Biochemist: The target is a thioesterase family protein from Ramlibacter: MLRNALTAGLAFLQPRRPASGEFTCRFRVLPWDVGVRTFKTDRYLAVVESAQVDFVIRAGLLRRFLKEGIGWVNVVQAAHFARPLRLLDAYTVTTRVECADDKHAYASFRFATEAGVHATVLLKTKFKQGRRTIAPRELLGECPSEKPELVQPLDRLG

The starting minibinder is: SFLDLIEDEEDKEMFKELLDVIENRDEDDYENLDEEDRRPAYDFEDGNIYGVGEPTVFMFPPR

Folding the sequences together gives this model.
């Protein structure tokens, strides 16, 4: 709730840019993000939702989404965990649409500190208007169609 | 507040509208999906990549 609102506000203050680029958000690990000592797994998905909100705003999609009642469904969510995020760590999340086909967009969300990449979340996402599935190119423009090795496990699911 | 910092009036209105959606978003959005979109969580492991959680949804109200 609060993270989404703050991220949205900051996104409105940033310049709009094409959906094909990278979108970086900055966060800090707060006490309610950790279980015992490290960032909880479900918090990664909550932060990714904030990064999706930032993407929708900064890629210039929000007006259409609001006006036409367009949303998204994350049909497959996967993660690679390299090293933990700890209380009070400052970190970034970088969003990139890696590829898309006629039905799904595949996006990566890289969690990093100065020490490097801590985790990567991968989403296979559909865009929906009511019951209608909207092809990603209608919203995002041209995306790479070749699926890199990173997203191939998700292609067979959802 | 961010409303004071956002210069464009249309952007201010969009921000207000988005905040309302965020605050009033509920679990019913998932239940209103078609059967094809309401899928069970995927459990899988492929090397160092793990399935995490059930499908999630973010919907704006219909117009």
């Amino acid at each position: 709730m609060l993270r989404n609102a703050l991220t949205a506000g900051l996104a409105f203050l940033q310049p709009r840019r094409p959906a094909s680029g990278e979108f970086t958000c900055r966060f800090r690990v707060l006490p309610w993000d950790v279980g015992v000592r490290t960032f909880k797994t479900d918090r990664y998905l909550a932060v990714v939702e904030s990064a999706q909100v930032d993407f929708v705003i900064r890629a210039g999609l929000l007006r259409r989404f609001l006006k036409e009642g367009i949303g998204w469904v994350n049909v497959v969510q996967a993660a690679h965990f390299a090293r933990p995020l700890r209380l009070l760590d400052a970190y970034t999340v970088t969003t990139r649409v890696e590829c898309a086909d006629d039905k799904h967009a595949y996006a990566s969300f890289r969690f990093a500190t100065e020490a490097g990449v801590h985790a990567t979340v991968l989403l296979k996402t559909k865009f929906k208007q009511g019951r209608r599935t909207i092809a990603p190119r209608e919203l995002l423009g041209e995306c790479p169609s070749e699926k890199p090795e990173l997203v191939q496990p998700l292609d067979r699911l959802g | 507040s961010f409303l004071d910092l956002i210069e464009d009036e249309e952007d201010k209105e969009m921000f207000k509208e988005l905040l309302d959606v965020i605050e009033n978003r509920d679990e019913d959005d998932y239940e209103n999906l078609d059967e094809e979109d309401r899928r069970p969580a995927y459990d899988f492991e492929d090397g160092n990549i793990y399935g995490v959680g059930e499908p999630t949804v973010f919907m704006f109200p219909p117009r």

All structures and outcomes here are computed predictions, with nothing measured in a lab.

What happens with N48D, Y50V, G53T and V57T in the binder?

Structural biologist: The modelled interface improves, so this variant becomes the reference for further mutations. Binder Val50 keeps the backbone hydrogen bond to target Ala79 and adds contact with Phe81, while binder Thr57 settles against target Val73. Valine and threonine suit extended strands, which may help, but no single mutation can take the credit.

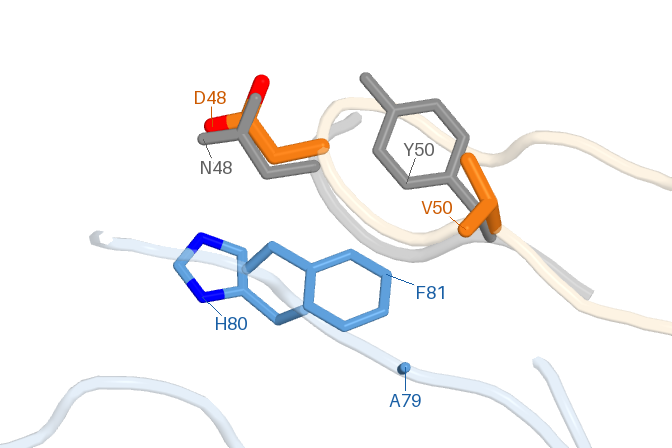
Y50V and N48D beside target Ala79, His80 and Phe81, with old side chains gray, new ones orange and target residues blue. Only one of the repeated predictions is pictured each time, with dashes for its possible hydrogen bonds; only those that persist from model to model count as bonds in the text.

Biochemist: What about R25H with N32F?

Structural biologist: That pair underperforms in silico. Binder Arg25 forms a salt bridge with target Glu49, whereas histidine offers only a hydrogen bond. Binder position 32 touches target Gly130 either way, so the lost charge pairing is the likelier cost.

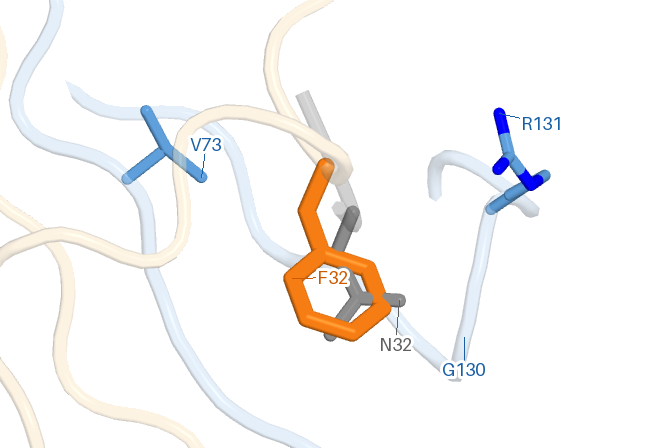
N32F near target Val73, Gly130 and Arg131.

Biochemist: And E10D with F44G?

Structural biologist: They are expected to hurt. Binder Asp10 preserves the salt bridge to target Arg63, but glycine gives up the contacts of binder Phe44 with target Val76, Ala78 and Leu157. Uncovering that hydrophobic patch is probably unfavorable.

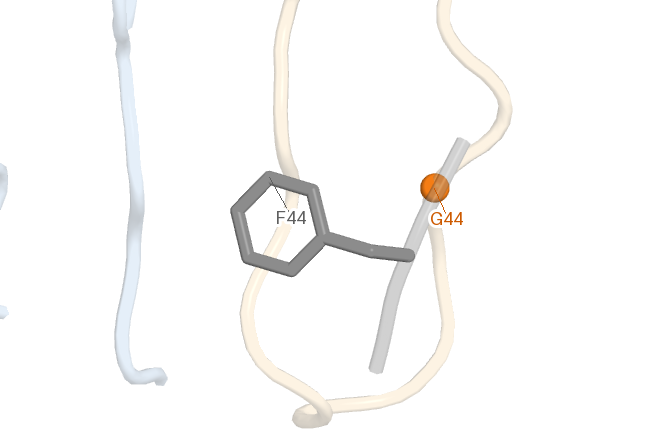
F44G, with the old binder laid onto the new pose.

Biochemist: How does N32F fare alongside D37E?

Structural biologist: This variant outperforms the reference in silico and replaces it. Binder Asp37 pairs with target Lys126 alone, while the longer glutamate reaches Lys128 too. Binder Phe32 adds a backbone hydrogen bond to that same Lys128. Since N32F also appears in a losing variant, the glutamate's reach is an attractive explanation, though it is not isolated.

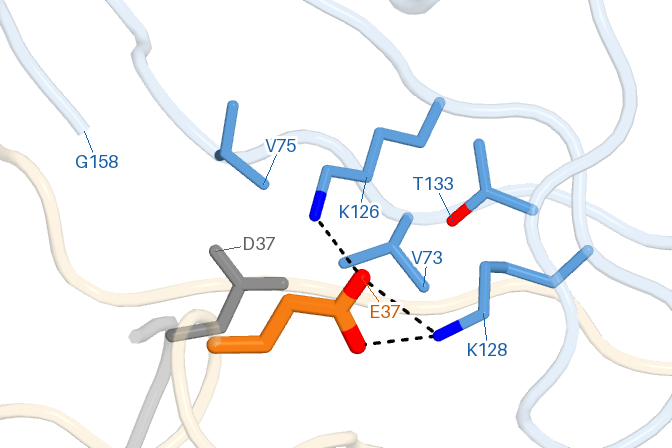
D37E near target Val73, Val75, Lys126 and Lys128.

Biochemist: What do I49H and T53N do?

Structural biologist: The modelled interface deteriorates sharply. Binder His49 gains contact with target His80, but Asn53 loses the threonine's contact with target Gly158. Binder Tyr42 and Phe44 also let go of target Leu157 and Ala78, respectively, suggesting that nearby hydrophobic packing is disturbed.

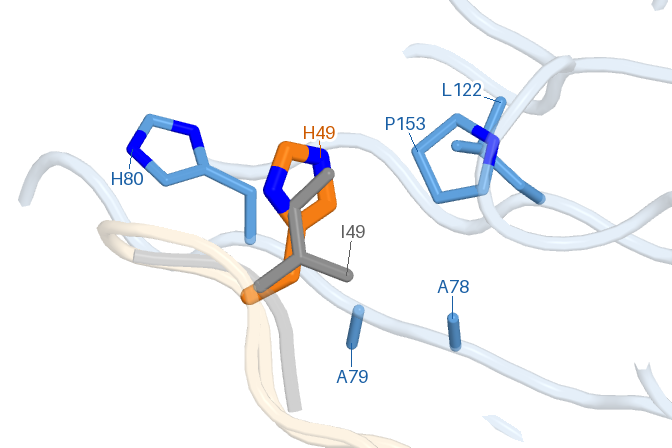
I49H near target Ala78, Ala79, His80 and Pro153.

Biochemist: Suppose the mutations are E23A, E27P, Y30P and G51V.

Structural biologist: The predicted effect is negative. Pro27 removes a likely repulsion between binder Glu27 and target Glu49, but neither proline makes steady contact, and Ala23 and Val51 only graze the target. Meanwhile, binder Tyr42 loses target Leu157 and binder Phe44 loses target Val76, which may outweigh that relief.

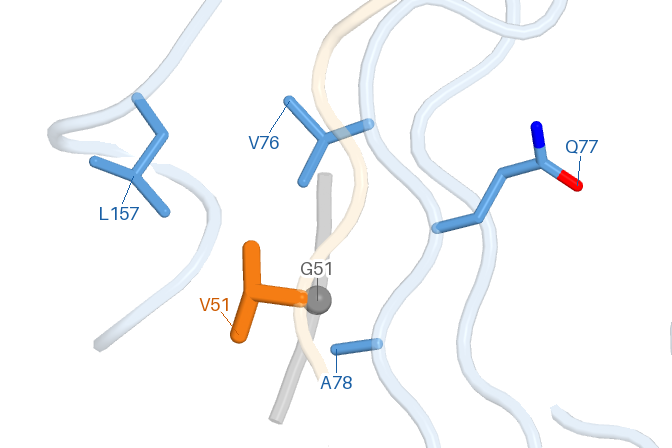
G51V beside target Val76, Gln77, Ala78 and Leu157.

Biochemist: What about F2I, F15Y, G51V and V52S?

Structural biologist: Predicted binding is essentially unchanged, and the reference stays. Binder Tyr15 adds a hydrogen bond to the backbone of target Ala5, and binder Val51 meets target Ala78. However, the smaller Ile2 misses target Leu10 and Leu13, and binder Phe44 leaves its patch. Ser52 retains the backbone bond to target Gln77. Gains and losses may cancel.

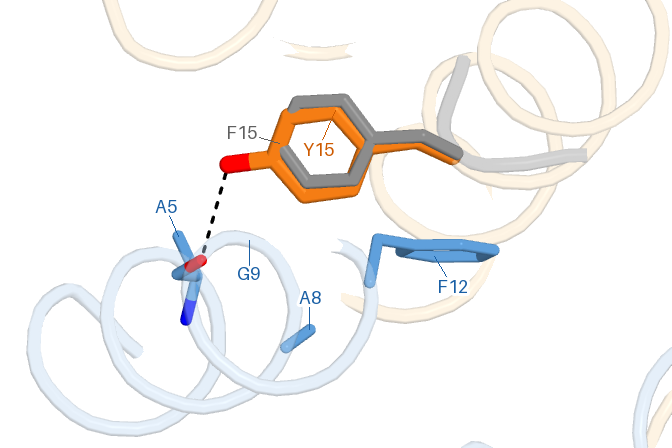
F15Y beside target Ala5, Ala8, Gly9 and Phe12.

Biochemist: How do F15E, E23K, T53W and R63Y come out?

Structural biologist: They are predicted to weaken binding greatly. Glutamate at binder position 15 loses the ring's contacts with target Ala8 and Gly9, and puts a charge against a nonpolar surface. Binder Trp53 makes broad new contacts, including target Leu45 and Phe81, but takes over the backbone bond to Gln77 from binder Val52. That suggests a shifted strand pairing, so extra contact need not mean a better fit.

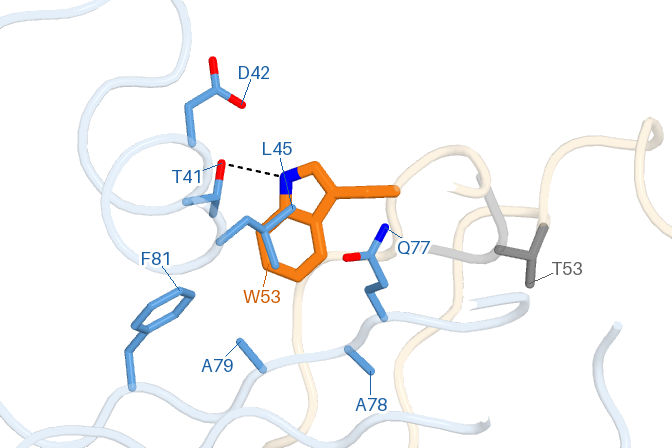
T53W near target Leu45, Gln77 and Phe81, with the old binder laid onto the new pose.

Biochemist: And I6G, E10Y, R38V and F44Y together?

Structural biologist: That variant underperforms badly in silico. Binder Tyr10 trades the salt bridge with target Arg63 for contacts around Phe12, Ile57 and Leu62. Binder Gly6 no longer covers target Phe12, Tyr44 finds no steady partner, and binder Phe2 loses much of its hold. Losing hydrophobic packing in separate regions could explain the drop.

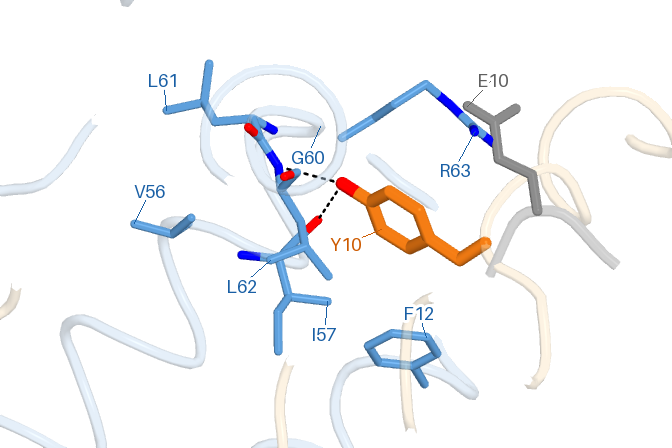
E10Y near target Phe12, Ile57, Leu62 and Arg63, with the old binder laid onto the new pose.

Biochemist: What follows from D48H and T57W?

Structural biologist: A strongly negative predicted effect. Binder Asp48 rests against target His80, and histidine loses that contact. Binder Trp57 meets target Val73 just as threonine does, so its bulk brings no new partner. Binder Tyr42 and Phe44 also lose contacts, which may contribute.

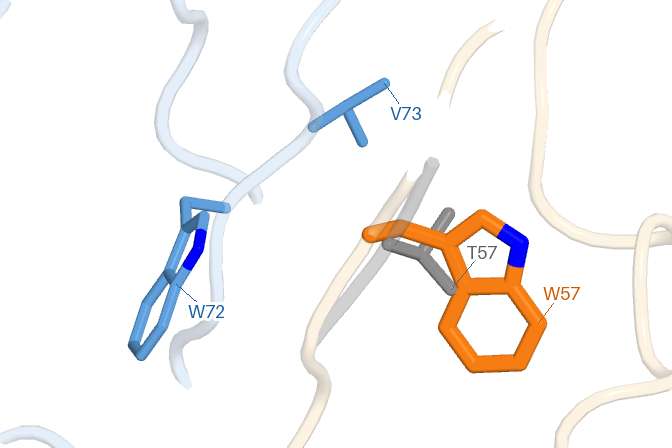
T57W beside target Trp72 and Val73.

Biochemist: How about F2H with F44I?

Structural biologist: The pair is expected to hurt considerably. Binder His2 keeps target Leu6 and Gly9 but loses Leu10 and Leu13. Binder Ile44 holds target Leu157 without reaching Val76 or Ala78. Both sites seem suited to phenylalanine's broad nonpolar ring, though their shares of the loss cannot be separated.

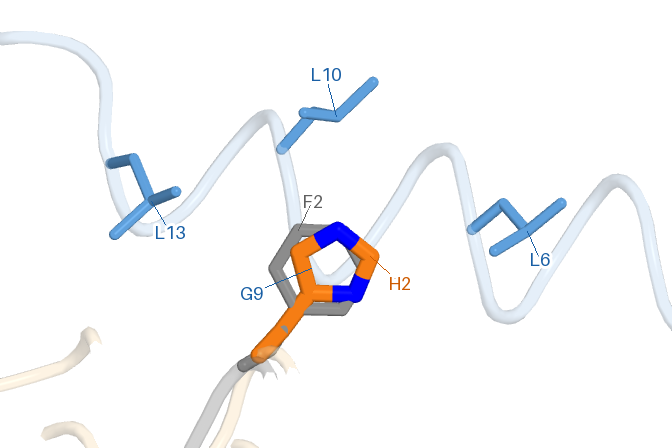
F2H beside target Leu6, Gly9, Leu10 and Leu13.

Biochemist: And M14R with Y42K?

Structural biologist: The modelled interface deteriorates. Binder Arg14 loses methionine's contact with target Leu62 and brings a positive charge close to target Arg63, whose salt bridge with binder Glu10 disappears. Binder Lys42 also gives up target Leu157. Both positions appear to prefer uncharged side chains.

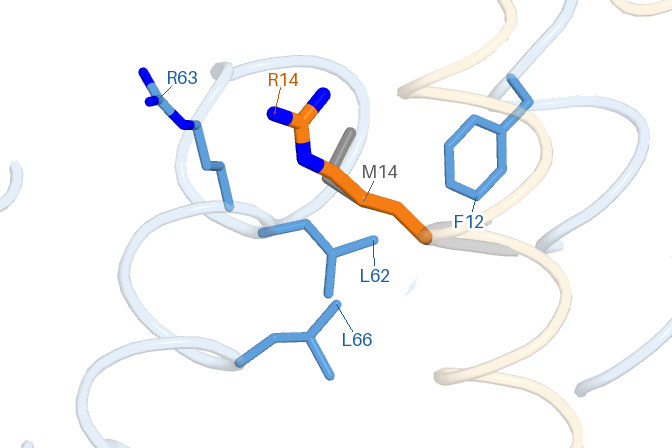
M14R among target Phe12, Leu62, Arg63 and Leu66.

Biochemist: What is the outcome for E54L and F58Y?

Structural biologist: They are predicted to weaken binding markedly. Their own contacts do not explain it: binder Leu54 keeps the backbone bond to target Gln77, and binder Tyr58 still meets target Glu49, Val53 and Trp72. The losses lie elsewhere, including the salt bridge from binder Glu36 to target Lys103.

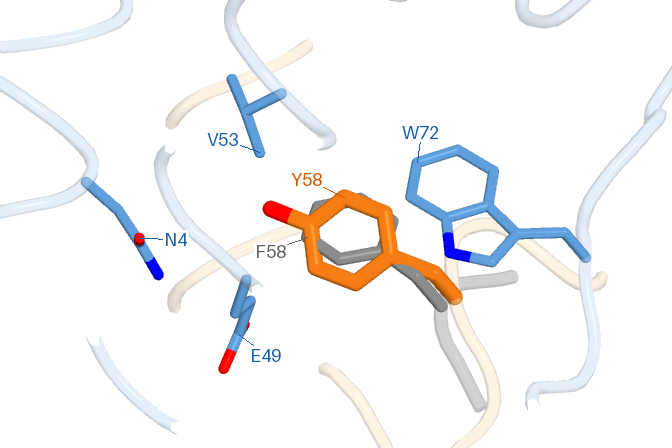
F58Y near target Asn4, Glu49, Val53 and Trp72.

Biochemist: Consider E23G, F32M, R38K and M59E.

Structural biologist: This combination underperforms by a wide margin in silico. Binder Met32 moves against target Gly71, Trp72 and Val73 but loses the backbone bond to Lys128, and binder Glu59 loses methionine's contact with that lysine. Glycine at position 23 could also loosen the binder's helix. Lys38, like arginine, leaves a positive charge near target Arg131.

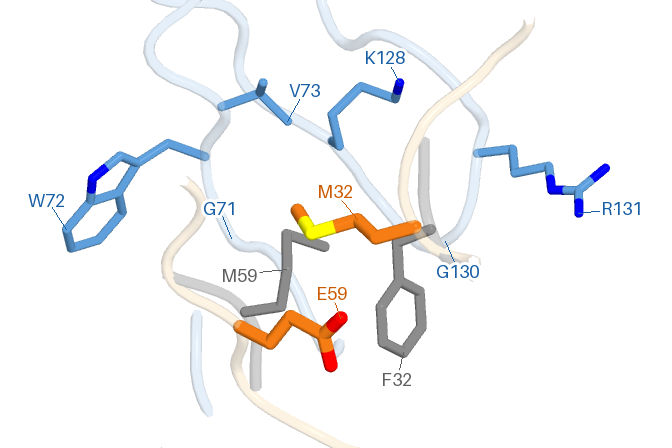
F32M and M59E near target Gly71, Trp72, Val73 and Lys128.

Biochemist: What do V52S and M59T do?

Structural biologist: They are predicted to strengthen binding, and both enter the reference. Binder Ser52 keeps the backbone bond to target Gln77, while the shorter Thr59 only brushes target Gly71. Binder Phe32 now lies against target Gly71, Trp72 and Val73 while keeping its bond to Lys128. Threonine may make room for the ring, although the mutations' effects are not separated.

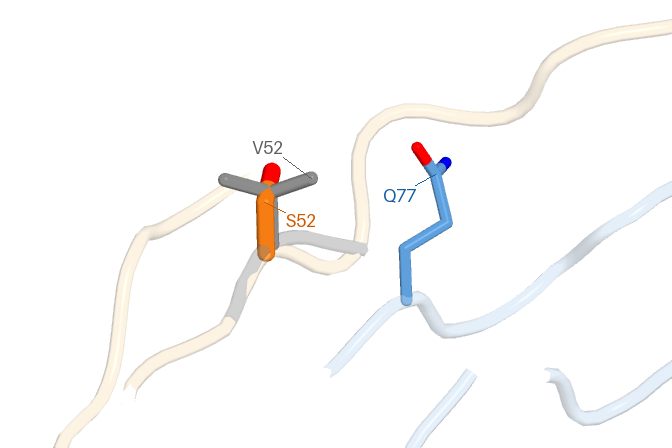
V52S beside target Gln77.

Biochemist: How does R25H fare with I49H?

Structural biologist: The predicted effect is strongly negative. Binder His25 loses the salt bridge to target Glu49. Binder His49 again meets target His80 while binder Tyr42 loses target Leu157. Each mutation has now lost with different partners, which casts suspicion on both.

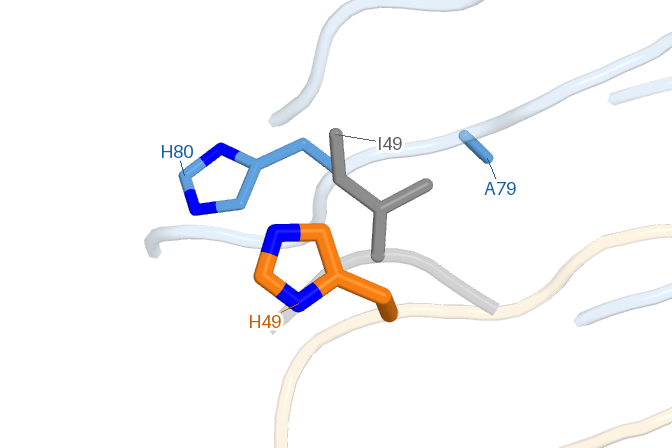
I49H near target Ala79 and His80, with the old binder laid onto the new pose.

Biochemist: And E23A with E54K?

Structural biologist: The variant is about level in silico, so the reference stands. Binder position 23 hardly reaches the target, and position 54 bonds to target Gln77 through its backbone, which lysine can do as well. That may be why the charge reversal is tolerated, though the earlier loss involving E54L cautions against assuming any residue fits.

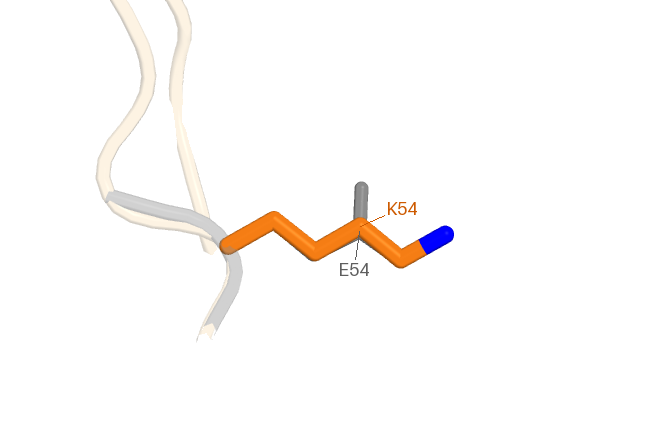
E54K on the binder.

Biochemist: What about D20E and G51V?

Structural biologist: They are expected to hurt. Binder position 20 has no steady target contact either way. Binder Val51 gains target Ala78, but binder Phe44 loses target Val76 and binder Tyr42 loses target Leu157. The valine may crowd those rings.

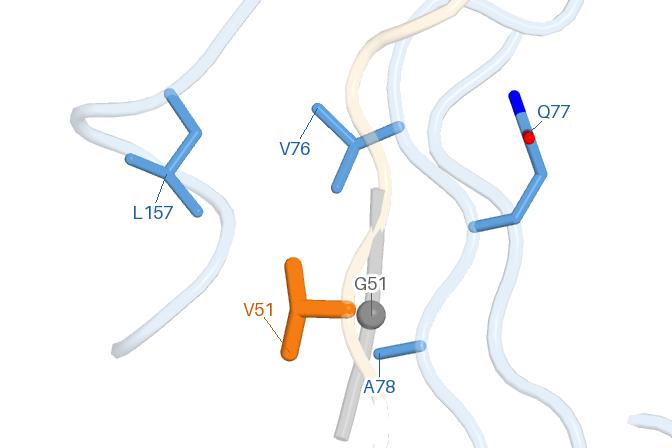
G51V near target Val76, Gln77, Ala78 and Leu157.

Biochemist: And G47P with G51V?

Structural biologist: Here the modelled interface deteriorates. Binder Pro47, like glycine, makes no steady contact, and Val51 only skims the target. Binder Asp48 gains a backbone bond to target Phe81, yet binder Tyr42 and Phe44 lose contacts again. Every variant with G51V, including the neutral one, pulls Phe44 off target Val76, so glycine probably leaves space that the ring uses.

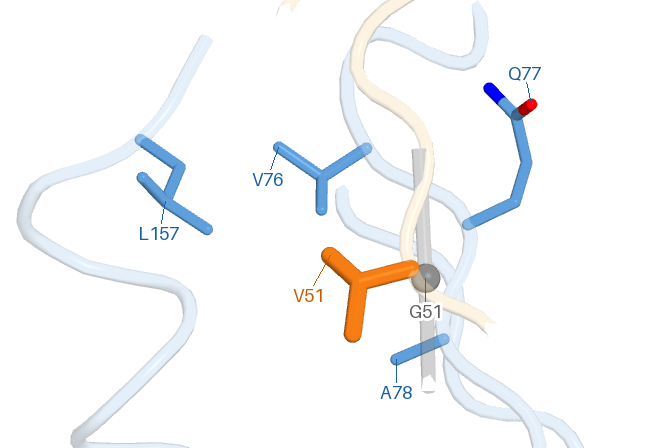
G51V alongside target Val76, Gln77, Ala78 and Leu157.

Biochemist: Which design is best overall?

Structural biologist: The one carrying N32F, D37E, N48D, Y50V, V52S, G53T, V57T and M59T. It far outperforms the start in silico, and its interface is predicted with confidence.

Its sequence is: SFLDLIEDEEDKEMFKELLDVIENRDEDDYEFLDEEERRPAYDFEDGDIVGSTEPTTFTFPPR

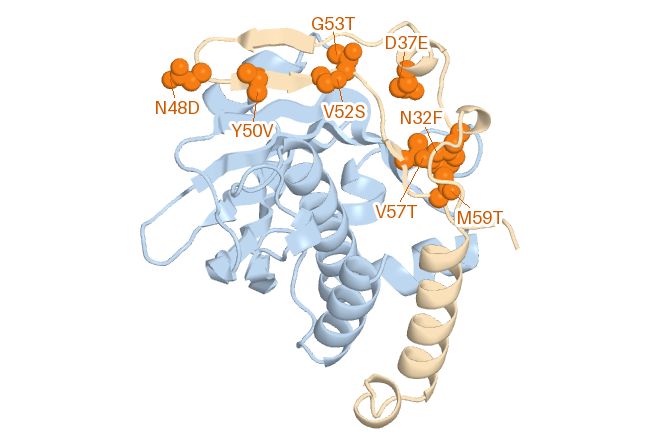
The final complex, with the target pale blue, the binder pale orange and side chains that differ from the start as orange spheres.

Biochemist: So what does this target want from a binder?

Structural biologist: The predictions favor hydrophobic cover for the target's helices, supplied by binder Phe2, Ile6, Met14, Phe15, Leu18 and Phe60. They also favor backbone pairing along the target strand from Trp72 to Ala79, through binder positions 50, 52, 56 and 58. Beside it, binder Phe44 covers target Val76, Ala78 and Leu157, apparently helped by glycine at 51, while binder Phe32 fits well with a small residue at 59.

Around these surfaces, the preferred charges are complementary: binder Arg25 for target Glu49, acidic residues at binder positions 10 and 11 for target Arg63 and Arg16, and binder Asp34, Glu36 and Glu37 for the target's lysines at 103, 126 and 128.

Because the mutations come in groups, individual preferences remain inferences. With that caveat, the predictions argue against charges at binder positions 14 and 15, histidine at 25 or 49, tryptophan at 53 or 57, and replacing or crowding Phe44.